# Nanobody substitutions against a MarR-type protein

The target was a MarR-type helix-turn-helix domain-containing protein from Chloroflexota, possibly one domain of a longer chain.

Target sequence: MVAACVCLNLRKMSRTITQMYDDALKPSGLRSTQLPVLVTLVSNGPMTVSRMADDLVMDRTSLSRLLRPLVTRGLIRMTPGADRRTRELSITPRGRESVVAAIPMWDTIQNEVLARLGQRRWRDLSDSLSVAAAFGR

Starting nanobody: EVQLVESGGGVVQPGGSLRLSCVASRITKSPDAMAWYRQTPGNQRDWLATIIDTGTTKYADSVKGRFTVSRDNAKNTVYLQMNSLRPEDTALYYCRDLITNYWGQGTLVTVSS

A model of the two together, with the target as the first chain:
Amino acid sequence: MVAACVCLNLRKMSRTITQMYDDALKPSGLRSTQLPVLVTLVSNGPMTVSRMADDLVMDRTSLSRLLRPLVTRGLIRMTPGADRRTRELSITPRGRESVVAAIPMWDTIQNEVLARLGQRRWRDLSDSLSVAAAFGR
Amino acid sequence: EVQLVESGGGVVQPGGSLRLSCVASRITKSPDAMAWYRQTPGNQRDWLATIIDTGTTKYADSVKGRFTVSRDNAKNTVYLQMNSLRPEDTALYYCRDLITNYWGQGTLVTVSS
């Protein structure tokens, strides 16, 4: 019964993998959930909180909680947009430096996880995750 | 699509120097963050150095003080200056666009007497 539950098994996998990535990223001062935010801003430039939430498939409340430490630490800047209901996010020089430090650490744990899974198992898993992610669309 | 081409590899004696180049083409803007990696047979690619668009650099402990990464934005080129080379620096050297995850084909550096 427990072993067959899709939701529980995905949650167990997520917690396990998240902990591994958080441990690997610890010297950078970033968590595994924070790095995608910073990388997105480096890649795309400034953007609204709404667009970031859509890009990360997060609700606004969860994203706001995620963003708060990044603003407090001076890694991102949040300013009012032209529209009264929007906020604009941008990365700071400290935020860019954090990305620089974190990406090679991310590579190390990424390579370890992929080596333990094997390339075929990762591809099959990735395909299944893509299918499941579309359920909410 | 982005294309990265490394050059400057070759055979050098221990204690010698080499300068590697990585030219980015088919781009719409200068790459935000570029890095150098190396790989020996049977091993994972090891990160060496990173440079971002503002000029900030980071180095792996194994090469700090011996290797220097730099960039020329006008030429869309990133360089790796390698000094005080050792036999253990023998490897295939790659450049990588960290954000888009494009890799070059690599350039071989052999350090032997």
């Amino acid at each position: 019964m427990v072993a067959a539950c899709v939701c529980l098994n995905l949650r167990k996998m997520s917690r396990t993998i998240t902990q591994m990535y958080d441990d690997a990223l610890k010297p950078s001062g970033l968590r595994s959930t924070q790095l995608p935010v910073l990388v997105t801003l480096v890649s795309n430039g400034p953007m609204t909180v709404s667009r970031m939430a859509d890009d990360l498939v997060m609700d606004r409340t969860s994203l706001s909680r995620l963003l708060r430490p990044l603003v407090t630490r001076g890694l991102i800047r949040m300013t009012p947009g032209a529209d009264r209901r929007t906020r604009e996010l941008s990365i700071t020089p400290r935020g860019r430096e954090s990305v620089v430090a974190a990406i090679p650490m991310w590579d190390t744990i990424q390579n370890e996880v992929l080596a333990r899974l094997g390339q075929r198992r990762w591809r099959d898993l990735s395909d299944s995750l893509s299918v499941a992610a579309a359920f909410g669309r | 699509e982005v294309q990265l081409v490394e050059s400057g590899g070759g055979v050098v004696q221990p204690g010698g120097s080499l300068r590697l180049s990585c030219v980015a083409s088919r781009i719409t803007k200068s790459p935000d963050a570029m890095a150098w990696y190396r790989q020996t047979p049977g091993n994972q690619r090891d990160w060496l150095a990173t440079i971002i668009d503002t000029g900030t650099t980071k180095y792996a402990d194994s090469v700090k003080g011996r290797f220097t990464v730099s960039r020329d934005n006008a030429k869309n080129t990133v360089y790796l200056q390698m000094n005080s080379l050792r036999p253990e620096d023998t490897a295939l050297y790659y450049c990588r666009d960290l954000i888009t995850n494009y890799w070059g084909q690599g350039t071989l550096v052999t350090v032997s007497s």

The site was helical, with hydrophobic target residues V42, V100, I103 and P104 among polar and charged neighbours. The nanobody met it through CDR2, CDR3 and framework residues Y37, Q44 and W47. All structures and binding changes were computed, not measured. Substitutions always refer to the binder, and each chain is numbered sequentially.

## 1. D32T and R96N

On this prediction, D32T with R96N made binding weaker. In the binder, D32 of CDR1 had only grazed target V42, while R96 of CDR3 had formed a salt bridge with target D107. The variant could not be placed reliably. Losing the charge pair was a plausible cause, though neither substitution was isolated.

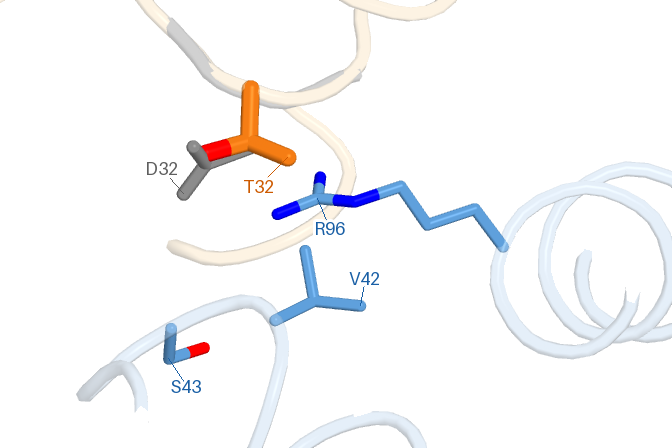
D32T overlaid on the earlier pose, with the old side chain gray, the new one orange and target V42, S43 and R96 blue. In every panel, a dashed line is a polar contact in that particular model; the description keeps to bonds found in a majority of the models.

## 2. I52L and L98F

Predicted binding was examined for I52L with L98F, and the result was a large gain, making this design the current lead. In CDR2, L52 kept isoleucine's contact with target V100 and also reached target R96. In CDR3, F98 retained target I103 and added W106, plausibly because its ring covered more hydrophobic surface.

The pose shifted, bringing binder T54 against target R96 and binder T56 against target V100. Binder Q44 left target N111, and binder I99 left target V42. Credit belonged to the two substitutions jointly.

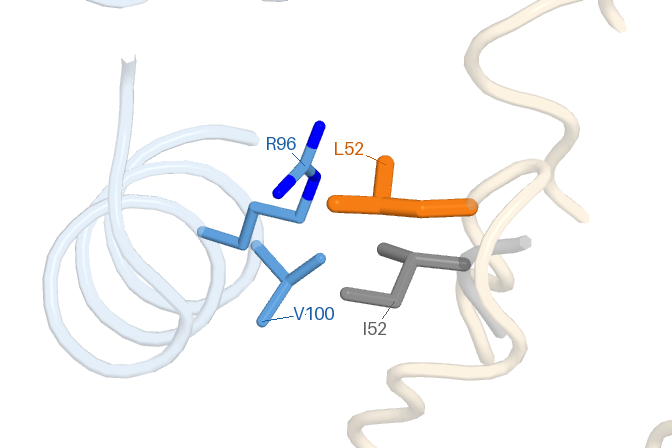
I52L beside target R96 and V100.

## 3. L52I and R96Y

As I read the prediction, L52I with R96Y was a large loss for binding. No dependable pose emerged. The design gave up the leucine lying against target R96 and V100, and neutral tyrosine could not form a salt bridge with target D107. Either might have mattered.

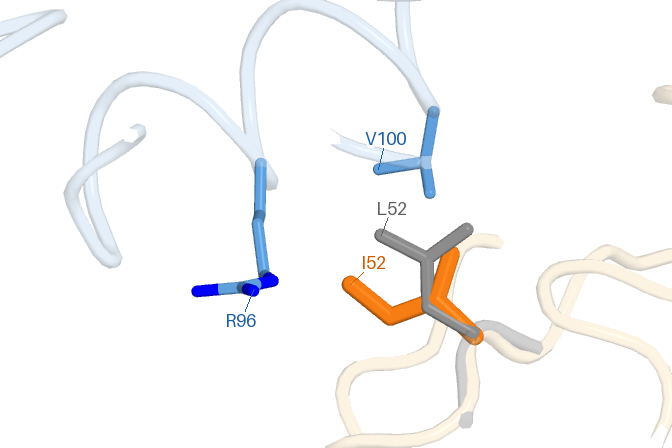
L52I superimposed on the earlier pose, near target R96 and V100.

## 4. T57V and I99R

Modelled binding after T57V and I99R: sharply reduced, tentatively. Binder T57 had scarcely reached target V100, and binder I99 had rested on target S43. The new arrangement was uncertain, but a long, charged arginine may have been a poor match for the target valines nearby.

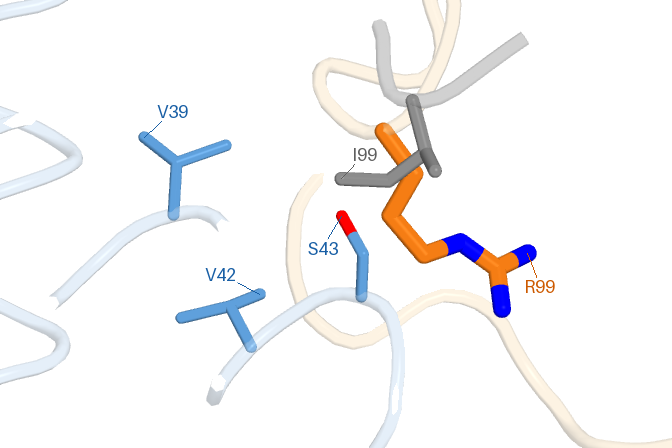
I99R with target V39, V42 and S43.

## 5. T50N and R96A

T50N with R96A was predicted to make binding much weaker. Binder T50 had sat against target V100, a contact that the more polar asparagine might serve badly. Alanine also removed the charge facing target D107. Without a trustworthy pose, both explanations remained inferences.

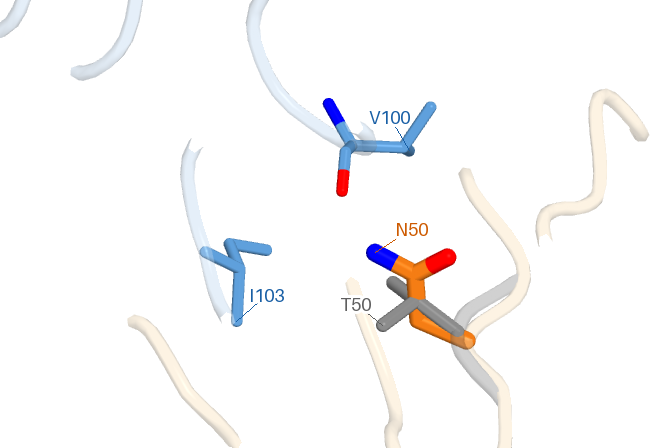
T50N overlaid on the earlier pose, beside target V100 and I103.

## 6. D32N and L52F

For D32N with L52F, computed binding showed a large loss relative to the current lead. In that lead, binder D32 touched target V42, and binder L52 fitted against target R96 and V100. Phenylalanine may have been too bulky there, although the variant gave no reliable contacts to check.

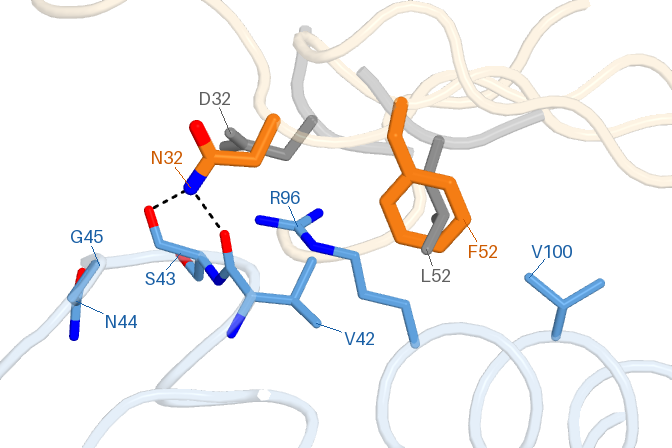
L52F and D32N among target V42, S43, R96 and V100.

## 7. D32L and T50L

I read D32L with T50L as a heavy loss for predicted binding. The original residues had contacted target V42 and V100, respectively, yet offering leucines to these valines left the pose unresolved. Size and shape may have counted for more than added hydrophobicity.

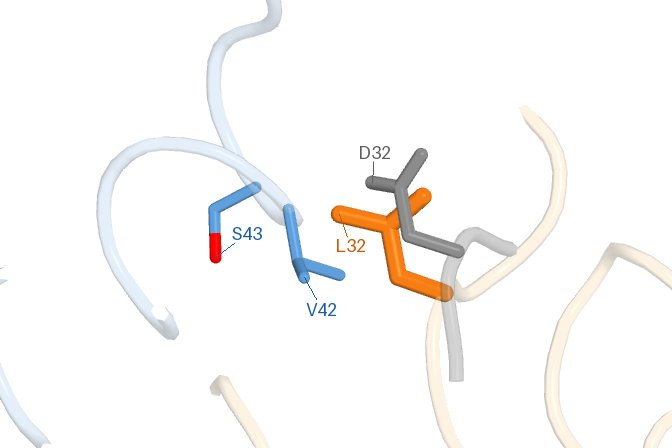
D32L next to target V42 and S43.

## 8. K58N and F98L

Expected binding after K58N and F98L: greatly reduced, provisionally. K58 in CDR2 had lain against target V100 and A101, whereas N58 found no consistent partner. Binder L98 kept target I103 but lost W106. The pose moved, restoring binder Q44 to target N111 and separating binder T56 from target V100. This partial reversal of design 2 suggested that the aromatic ring mattered, without isolating it.

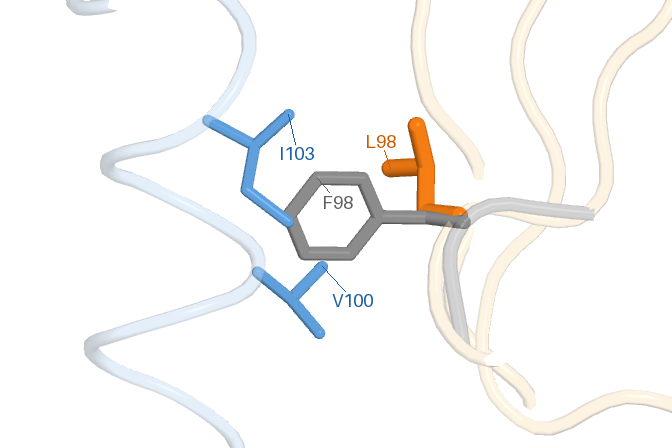
F98L near target V100 and I103, with the old binder overlaid on the new pose.

## 9. T54D

On this prediction, T54D made binding stronger, and the design became the current lead. The CDR2 aspartate preserved threonine's packing against target R96 and added a salt bridge to it. Neighbouring binder D53 gained a salt bridge to the same arginine. This single substitution probably helped by matching an acidic loop to a positive target side chain.

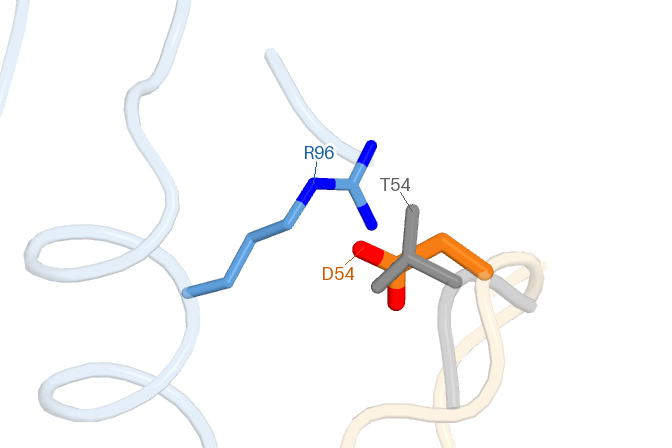
T54D beside target R96.

## 10. T56F and K58L

Modelled binding was examined for T56F with K58L, and it fell far below the current lead. Binder T56 had nestled among target R96, E97 and V100, with binder K58 against target V100 and A101. The variant had no convincing placement. Perhaps the ring crowded this partly charged patch, or leucine removed useful polarity.

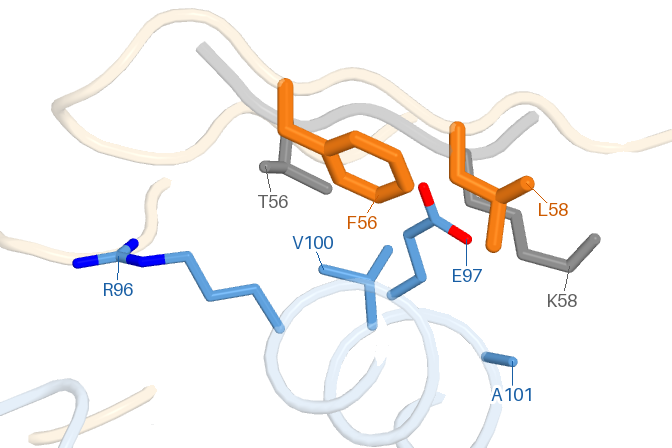
T56F and K58L with target R96, E97, V100 and A101.

## 11. D54N and I99L

By my reading, D54N with I99L was a large predicted loss for binding. Binder N54 still touched target R96 but lacked the salt bridge, and binder T56 lost contact with that arginine. Binder L99 kept target S43 and added V39. The extra packing apparently did not compensate for the missing charge, though leucine could have carried its own cost.

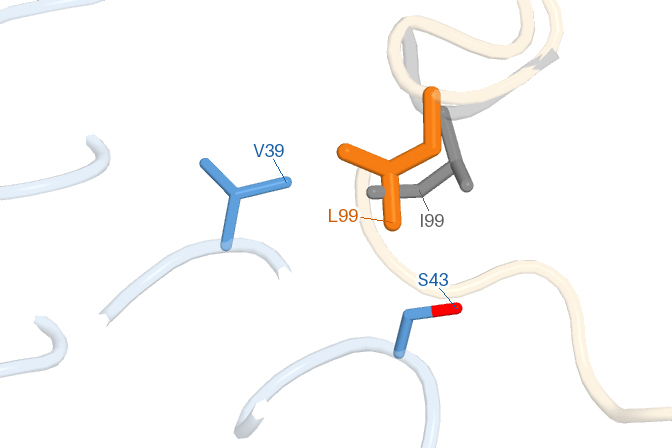
I99L alongside target V39 and S43.

## 12. D32P and K58N

Predicted binding after D32P and K58N: improved, tentatively, so both were carried into the current lead. Binder P32 kept aspartate's contacts with target V42 and S43, and binder L52 now reached that valine too. Binder N58 gave up target A101 but stayed against target V100 and hydrogen-bonded to its backbone. The same asparagine had made no lasting contact in design 8, so its role seemed to depend on its surroundings. Proline may also have stiffened CDR1.

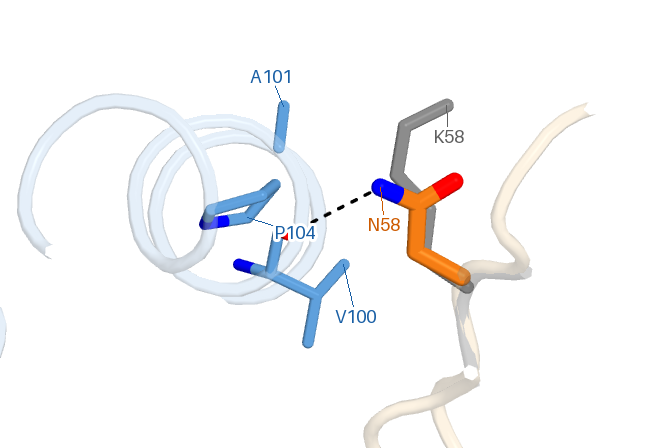
K58N near target V100, A101 and P104.

## 13. T50H and D53T

The prediction was that T50H with D53T would make binding far weaker. Histidine put a larger ring where binder T50 had met target V100, while D53T removed a charge paired with target R96. The complex could not be modelled with confidence, leaving crowding and lost attraction as possible reasons.

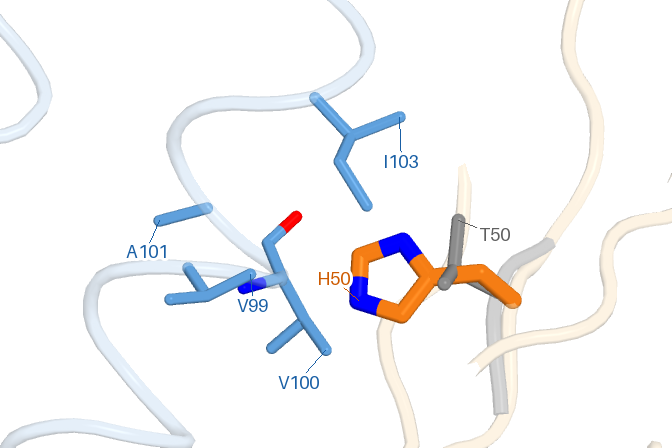
T50H superimposed on the earlier pose, among target V99, V100, A101 and I103.

## 14. P32A and I99V

For P32A with I99V, computed binding came out roughly level with the current lead, which was retained. Binder A32 kept target V42 but lost S43, while binder V99 still reached target S43. Both positions seemed to tolerate a somewhat smaller nonpolar side chain.

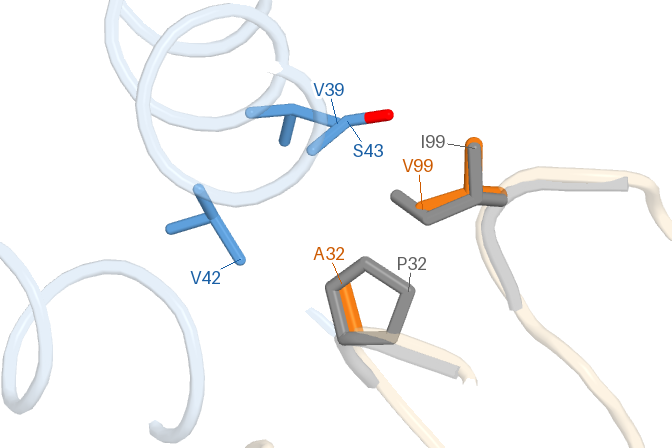
P32A and I99V with target V39, V42 and S43.

## 15. R96M and I99S

As I saw it, R96M with I99S was a major loss for modelled binding. Methionine lost the salt bridge to target D107 and held no steady contact, and serine only brushed target S43. Binder T50 also lost target V100, and binder F98 lost target W106. Every design replacing binder R96 had fared worse, pointing to its charge, although each carried a second substitution.

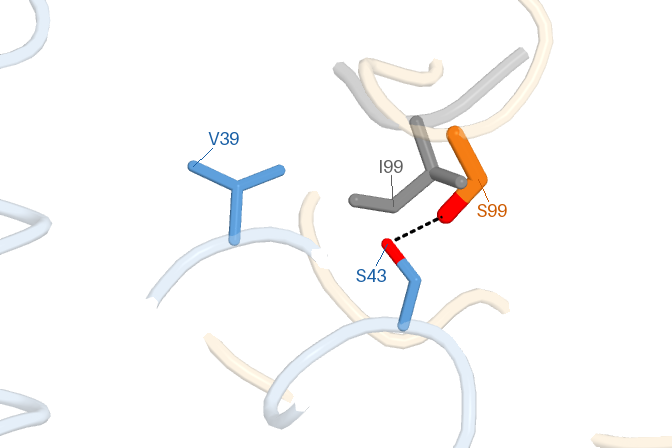
I99S beside target V39 and S43.

## 16. L52Y

Computed binding after L52Y: much reduced, tentatively. Binder L52 had fitted among target V42, R96 and V100, and with tyrosine no credible pose was found. This lone substitution agreed with design 6 in suggesting too little room for an aromatic ring.

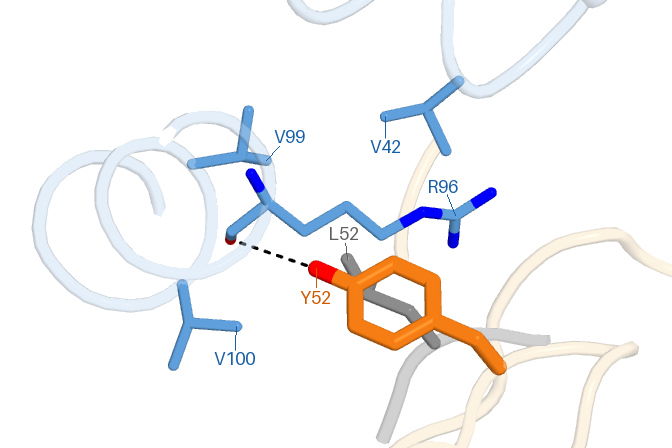
L52Y amid target V42, R96, V99 and V100.

## What the predictions favored

Design 12 was the best overall, with predicted binding far better than at the start and a confidently modelled interface. It carried D32P, I52L, T54D, K58N and L98F.

Final nanobody: EVQLVESGGGVVQPGGSLRLSCVASRITKSPPAMAWYRQTPGNQRDWLATILDDGTTNYADSVKGRFTVSRDNAKNTVYLQMNSLRPEDTALYYCRDFITNYWGQGTLVTVSS

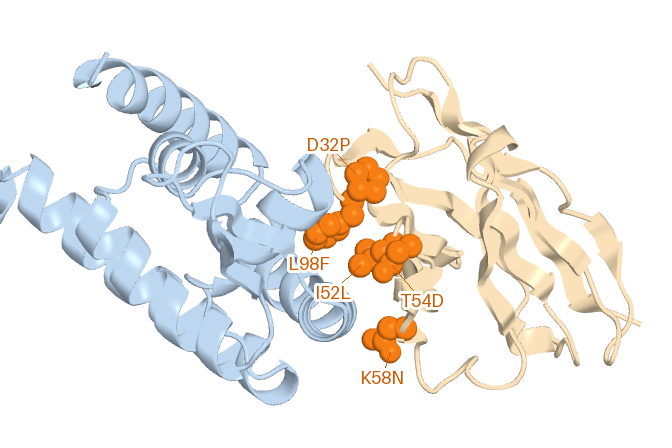
The final complex, with the target pale blue, the binder pale orange and side chains differing from the start as orange spheres.

The predictions favored complementary charges at two points: binder R96 against target D107, which also accepted a hydrogen bond from binder Y37, and acidic binder D53 and D54 against target R96.

Between these, they favored closely fitted packing. Binder L52 and the small T50 and T56 gathered around target V100, whose backbone bonded to binder N58. Aromatic binder F98 covered target I103 and W106, and binder W47 lay on target P104. Near target V42 and S43, modest nonpolar residues suited binder positions 32 and 99, while binder K29 hydrogen-bonded to the target S43 backbone.

The predictions argued against aromatic rings at binder position 52. Less certainly, because the evidence came mostly from paired substitutions, they disfavored neutralizing binder positions 53, 54 or 96, enlarging 50 or 56, and placing arginine or serine at 99.